Fitting a minibinder to a Pseudomonas hemophore-related protein

How does a small protein grip a largely helical surface where greasy side chains lie among polar and charged ones? Covering hydrocarbon pays, but taking water from a polar group costs energy unless a new partner replaces it. Our target, a hemophore-related protein from Pseudomonas, poses this problem to a 64-residue minibinder.

Target sequence: MKLPTLLATTCAFASVGISALQTAAIAAPPPGDAATTCELSRSVSENYMRMRQQGVEKETLISNMEEQLGGEIDPDSRDIISSAYEKPINTDDPQQAIADFAQGQHDKCVESNAGA

Starting binder: MSADEKILRYVQRLKELENNGGDDEVLEKLAEELLELIKKQGPDSEPSKLGKAYIVPMRILRKQ

Every structure and outcome here comes from computational prediction, and none from measurement. Each mutant is compared with the parent sequence, meaning the best binder design so far.

1. Q: Pro47, in the binder's third helix, only grazes target Leu40. If we make P47D, do we lose predicted affinity? A: Yes, it falls sharply, and the mutant cannot be placed reliably on the target. So light a contact hardly explains the loss, though a charge beside leucine may be costly, or proline may help shape the helix.

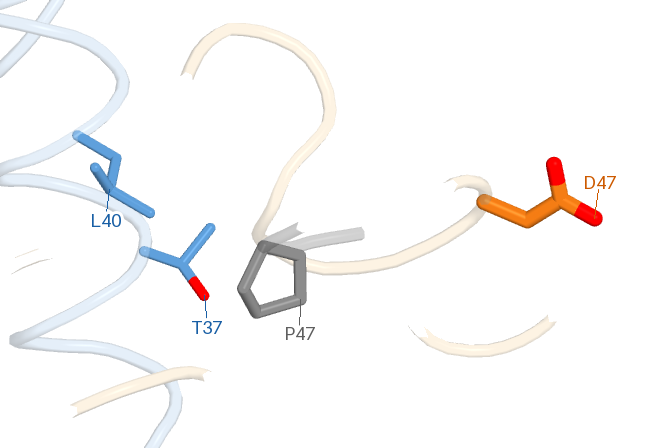
P47D is overlaid on the parent's pose, with the old side chain gray, the new one orange, and target Thr37 and Leu40 blue. Here and below, any dashes link polar atoms that lie close in one sampled model; some don't hold up in repeat predictions, and the text doesn't count them.

2. Q: Lys15, in the binder's first helix, hydrogen-bonds to target Ser43 and forms a salt bridge with target Glu46. Does the K15T mutant bind more tightly than the parent sequence? A: No; predicted binding is weaker, and the pose becomes uncertain. Threonine is uncharged and probably too short to reach either partner.

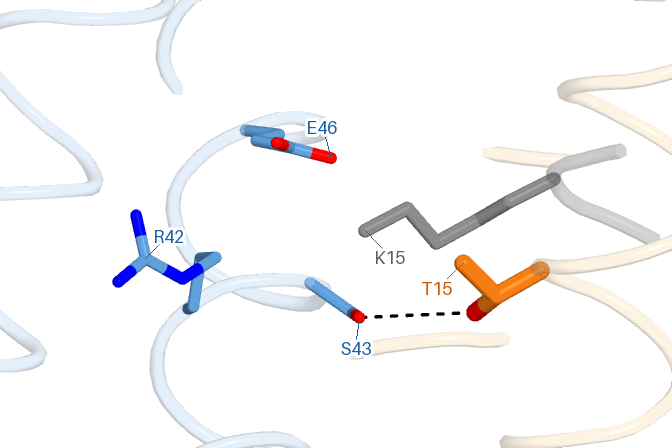
K15T is shown with target Arg42, Ser43 and Glu46.

3. Q: Binder Leu50, in helix 3, rests against target Leu40 and Val44. In which direction does L50M push binding? A: Nowhere much; the prediction stays put, and we keep leucine. Methionine meets target Thr37, Leu40 and Ser41, so a flexible hydrophobic chain of similar size seems an even trade.

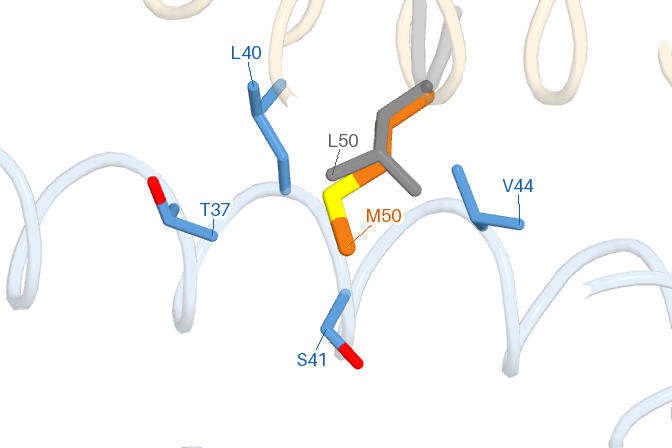
L50M is shown with target Thr37, Leu40, Ser41 and Val44.

4. Q: Binder Tyr54, in helix 3, lies across target Ser43, Val44 and Asn47, and its backbone hydrogen-bonds to that asparagine. Pick the word for the Y54D mutant's binding: stronger or weaker? A: Far weaker, by prediction, with no dependable pose. Aspartate probably covers too little of this patch while bringing a charge that is expensive to bury.

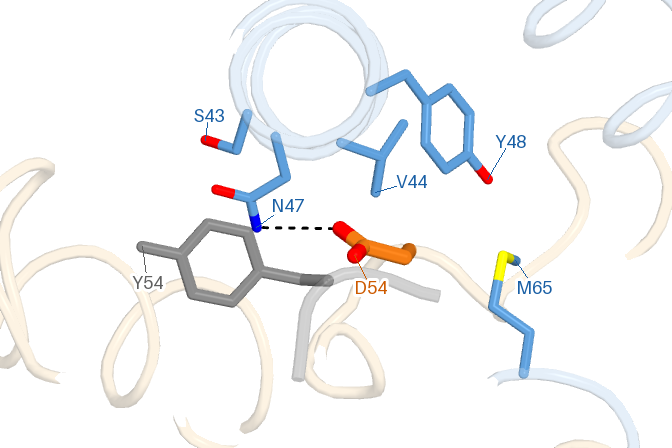
Y54D is shown with target Ser43, Val44, Asn47, Tyr48 and Met65.

5. Q: Binder Ala53, in helix 3, touches target Val44. How would you characterise the impact of A53G on the bound state? A: Its predicted stability is about the same, so alanine stays. Glycine only brushes target Val44, Asn47, Tyr48 and Met65, and the binder shifts. Its Lys39 now reaches target Gln68 and Leu69, and its Lys49 meets target Asp74. Meanwhile its Leu8 leaves target Thr36, and its Lys15 loses the salt bridge. These changes may roughly cancel.

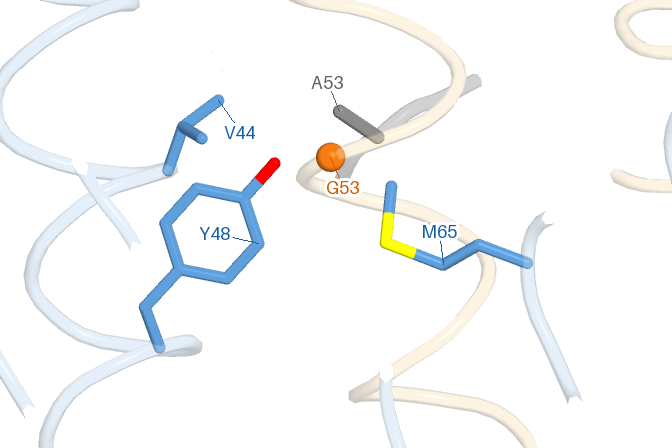
A53G is shown with target Val44, Tyr48 and Met65.

6. Q: Binder Val56, in helix 3, sits against target Asn64, Met65 and Gln68. Does V56I weaken binding? A: No, it greatly strengthens predicted binding, and this mutant becomes the parent sequence. Isoleucine keeps target Met65 and Gln68 but trades Asn64 for Leu69. Its extra carbon plausibly lets it bury more hydrophobic surface between the methionine and leucine.

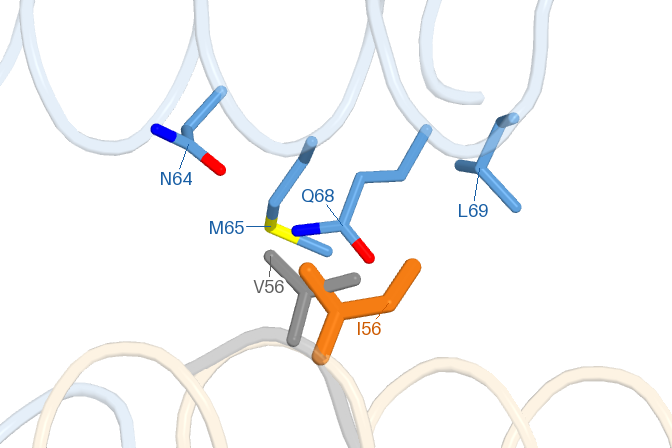
V56I is shown with target Asn64, Met65, Gln68 and Leu69.

7. Q: Return to binder Ala53 and its contact with target Val44. If we make A53K, do we lose affinity? A: No, we gain predicted affinity, and the parent sequence now carries V56I+A53K. Lysine lies along target Val44 and Met65, forms a salt bridge with target Asp74 and hydrogen-bonds to target Ser77. Since removing alanine's methyl changes little, the gain likely comes from reaching these new partners.

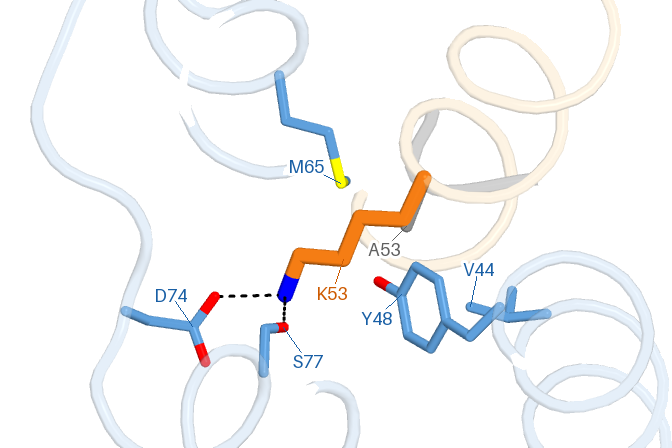
A53K is shown with target Val44, Tyr48, Met65, Asp74 and Ser77.

8. Q: Binder Tyr54 covers target Ser43, Val44 and Asn47. Does the Y54A mutant bind more tightly than the parent sequence? A: No; modelled binding is much weaker. Alanine retains only target Val44, and the binder moves. Its Ile7 leaves target Leu40, its Leu8 leaves target Thr36 and Glu39, and its Glu46 approaches the similarly charged target Asp76. New contacts from binder Gln12 and Lys49 apparently cannot compensate. Alanine is neutral, so losing the ring seems damaging even without aspartate's charge.

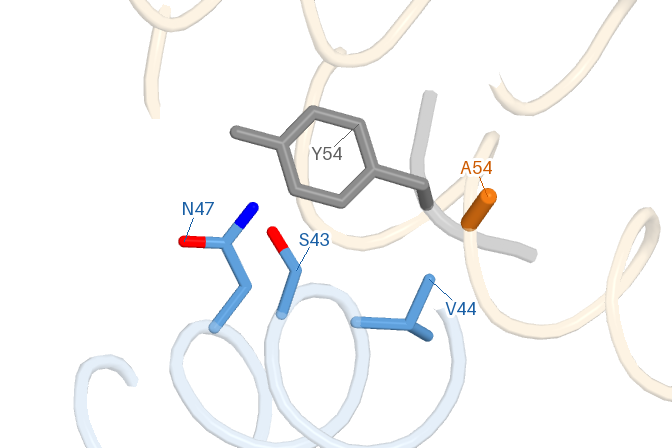
Y54A is shown with target Ser43, Val44 and Asn47.

9. Q: Binder Tyr54 also engages target Asn47 through its backbone. In which direction does Y54P push binding? A: Steeply downward, in the prediction, and no trustworthy arrangement emerges. Proline removes the aromatic surface and, lacking an amide hydrogen, may also distort helix 3.

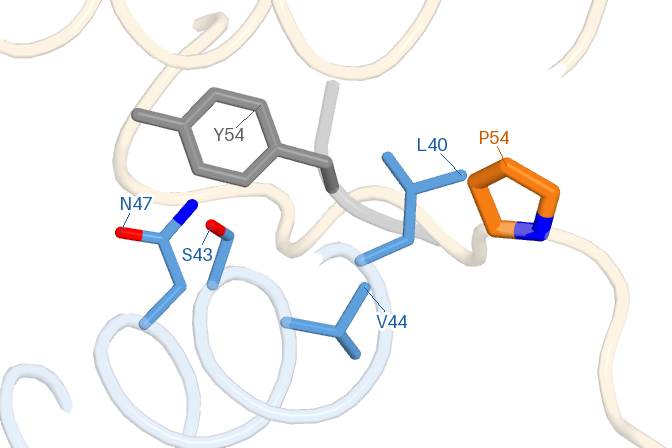
Y54P is overlaid on the parent's pose beside target Leu40, Ser43, Val44 and Asn47.

10. Q: Y54F removes the hydroxyl from binder Tyr54, which spans target Ser43, Val44 and Asn47. Which word fits this mutant's binding: stronger or weaker? A: Neither; it is predicted to be about equal, and tyrosine stays. Phenylalanine loses target Val44 but keeps Ser43 and Asn47, including the backbone hydrogen bond. The ring appears to matter much more than its hydroxyl.

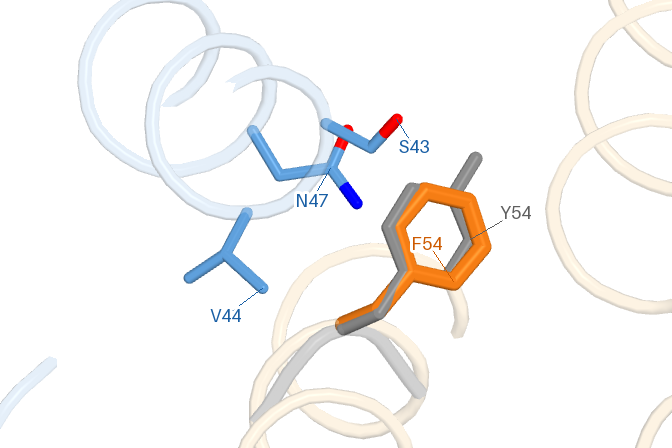
Y54F is shown with target Ser43, Val44 and Asn47.

11. Q: Binder Ile7, in helix 1, leans on target Leu40. What does I7L do to the bound state? A: The modelled complex is strongly destabilised. Leucine finds no lasting contact with the target, and binder Pro47 also loses its contact with target Leu40. Because the two side chains are isomers, the likely cause is shape, with the branch moving one carbon outward.

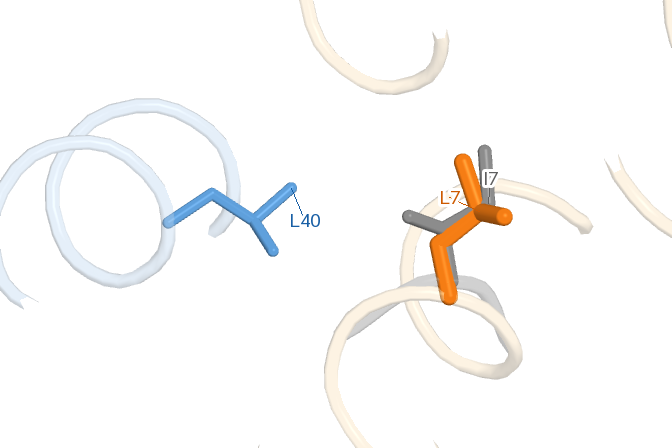
I7L is shown with target Leu40.

12. Q: Binder Ile60, late in helix 3, contacts target Met51 and Asn64. Does I60V weaken binding? A: No, predicted binding looks unaffected, and the parent sequence stands. Valine reaches both partners, suggesting that isoleucine's extra carbon adds little here.

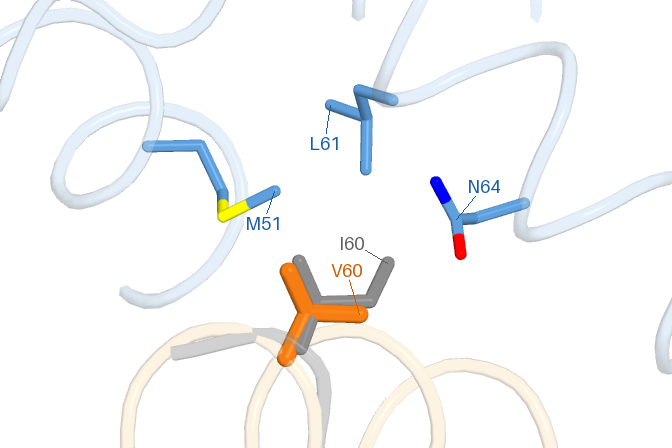
I60V is shown with target Met51, Leu61 and Asn64.

13. Q: Consider binder Tyr54 again, spread over target Ser43, Val44 and Asn47. If we make Y54G, do we lose affinity? A: Yes, computed affinity drops a long way, and the binder's placement is uncertain. Glycine presumably leaves the patch uncovered and may loosen the helix too.

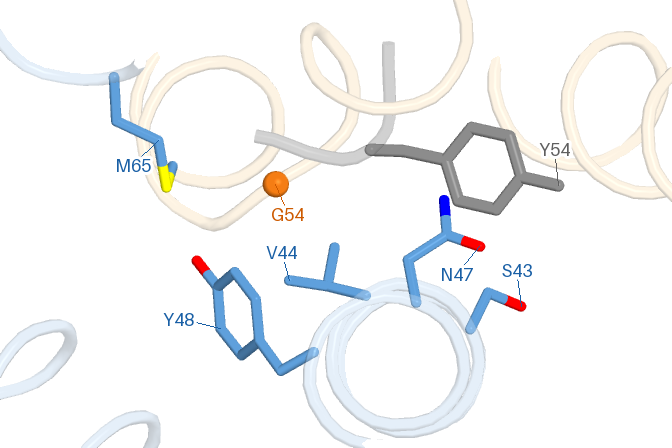
Y54G is overlaid on the parent's pose beside target Ser43, Val44, Asn47, Tyr48 and Met65.

14. Q: Binder Leu50 now nestles among target Thr37, Leu40, Ser41 and Val44. Does the L50F mutant hold the target more tightly than the parent sequence does? A: No; binding is predicted to be far weaker, without a reliable pose. A space that accepts leucine or methionine may be too cramped for a broad, rigid ring.

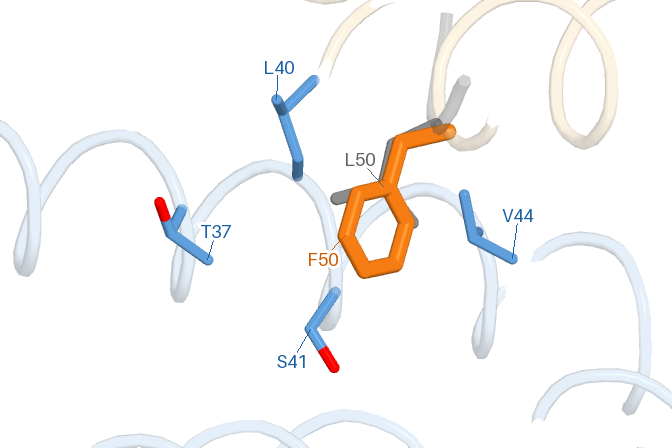
L50F is shown with target Thr37, Leu40, Ser41 and Val44.

15. Q: Binder Pro57, within helix 3, meets target Asn47, Tyr48, Met51 and Leu61. In which direction does P57T push binding? A: Upward, by prediction, and the mutation joins the parent sequence. Threonine hydrogen-bonds to target Asn47 and sits against target Asn47, Tyr48 and Met65. Binder Ile60, Leu61 and Gln64 gain contacts with target Met65, Asn47 and Val56, respectively, while binder Pro47 leaves target Leu40 and binder Tyr54 loses its backbone bond to target Asn47. The new hydrogen bond and closer seating of the binder's tail probably outweigh those losses.

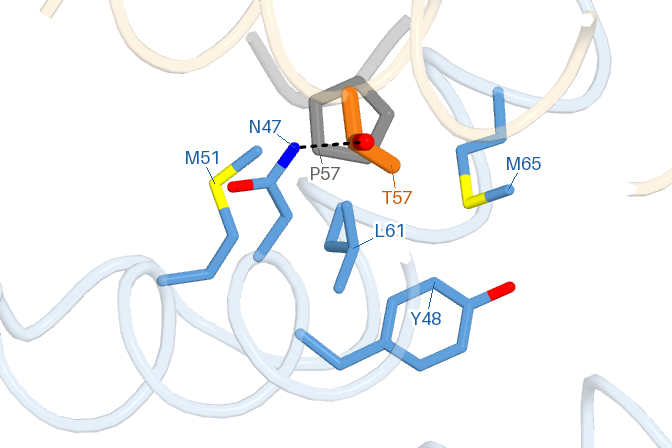
P57T is shown with target Asn47, Tyr48, Met51, Leu61 and Met65.

16. Q: Binder Ile7 still touches target Leu40. Would you call the I7V mutant's binding stronger or weaker? A: Neither; the prediction is about equal, so isoleucine stays. Valine keeps that contact, although binder Lys52 parts from target Leu69. Valine and isoleucine both branch at the beta carbon, which may explain why they suit this position better than leucine.

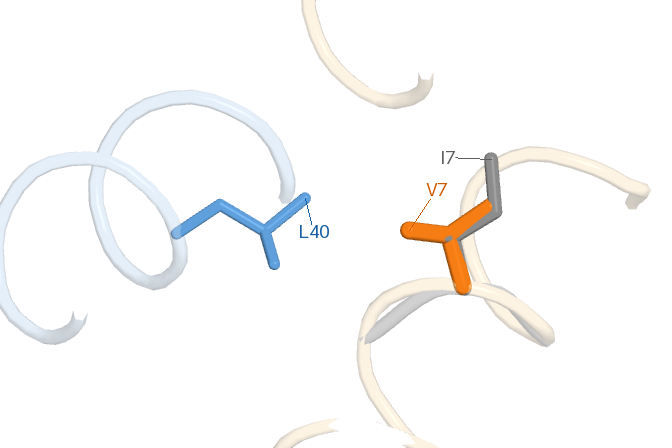
I7V is shown with target Leu40.

17. Q: Binder Asp4, in helix 1, lies near another negative charge, target Asp33. Does D4P weaken binding? A: No, computed binding looks unaffected, and the mutation is not kept. Proline rests against target Asp33 with no charge to repel it. Perhaps the repulsion is mild, or proline has an offsetting cost; the contacts do not settle it.

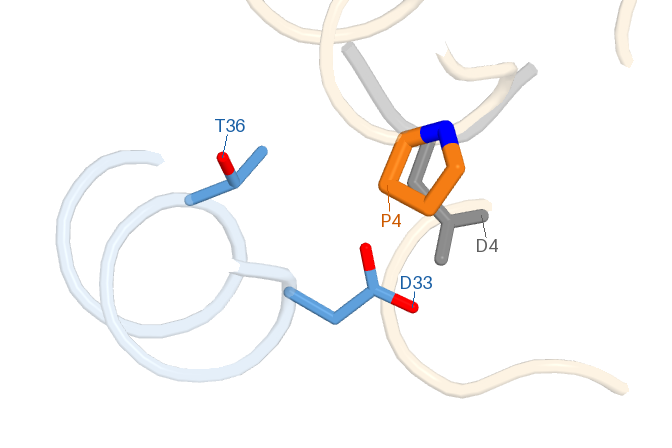
D4P is shown with target Asp33 and Thr36.

The best design overall is V56I+A53K+P57T, with a confidently modelled interface and far stronger predicted binding than the start.

Final binder: MSADEKILRYVQRLKELENNGGDDEVLEKLAEELLELIKKQGPDSEPSKLGKKYIITMRILRKQ

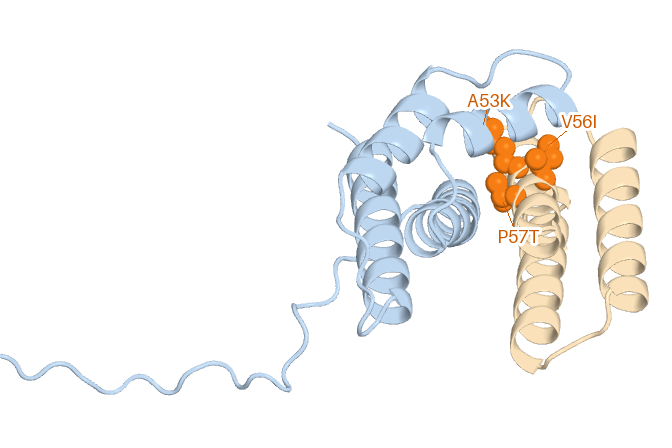
The final complex has the target in pale blue and the binder in pale orange, with the side chains changed by V56I+A53K+P57T as orange spheres.

So what does this target want? Along binder helix 3, the predictions favor an aromatic ring at 54 over target Ser43 and Asn47, leucine or methionine at 50 beside target Leu40, and isoleucine at 56 against target Met65 and Leu69. They also favor polar groups with partners in reach: lysine at 53 for target Asp74 and Ser77, and threonine at 57 for target Asn47. On binder helix 1, they favor isoleucine or valine at 7 against target Leu40, and lysine at 15 for target Ser43 and Glu46.

Binder positions 4 and 60 look more forgiving, though each judgement rests on one mutant. The predictions argue against removing the binder's aromatic ring at 54, and against giving it phenylalanine at 50, leucine at 7, threonine at 15 or aspartate at 47.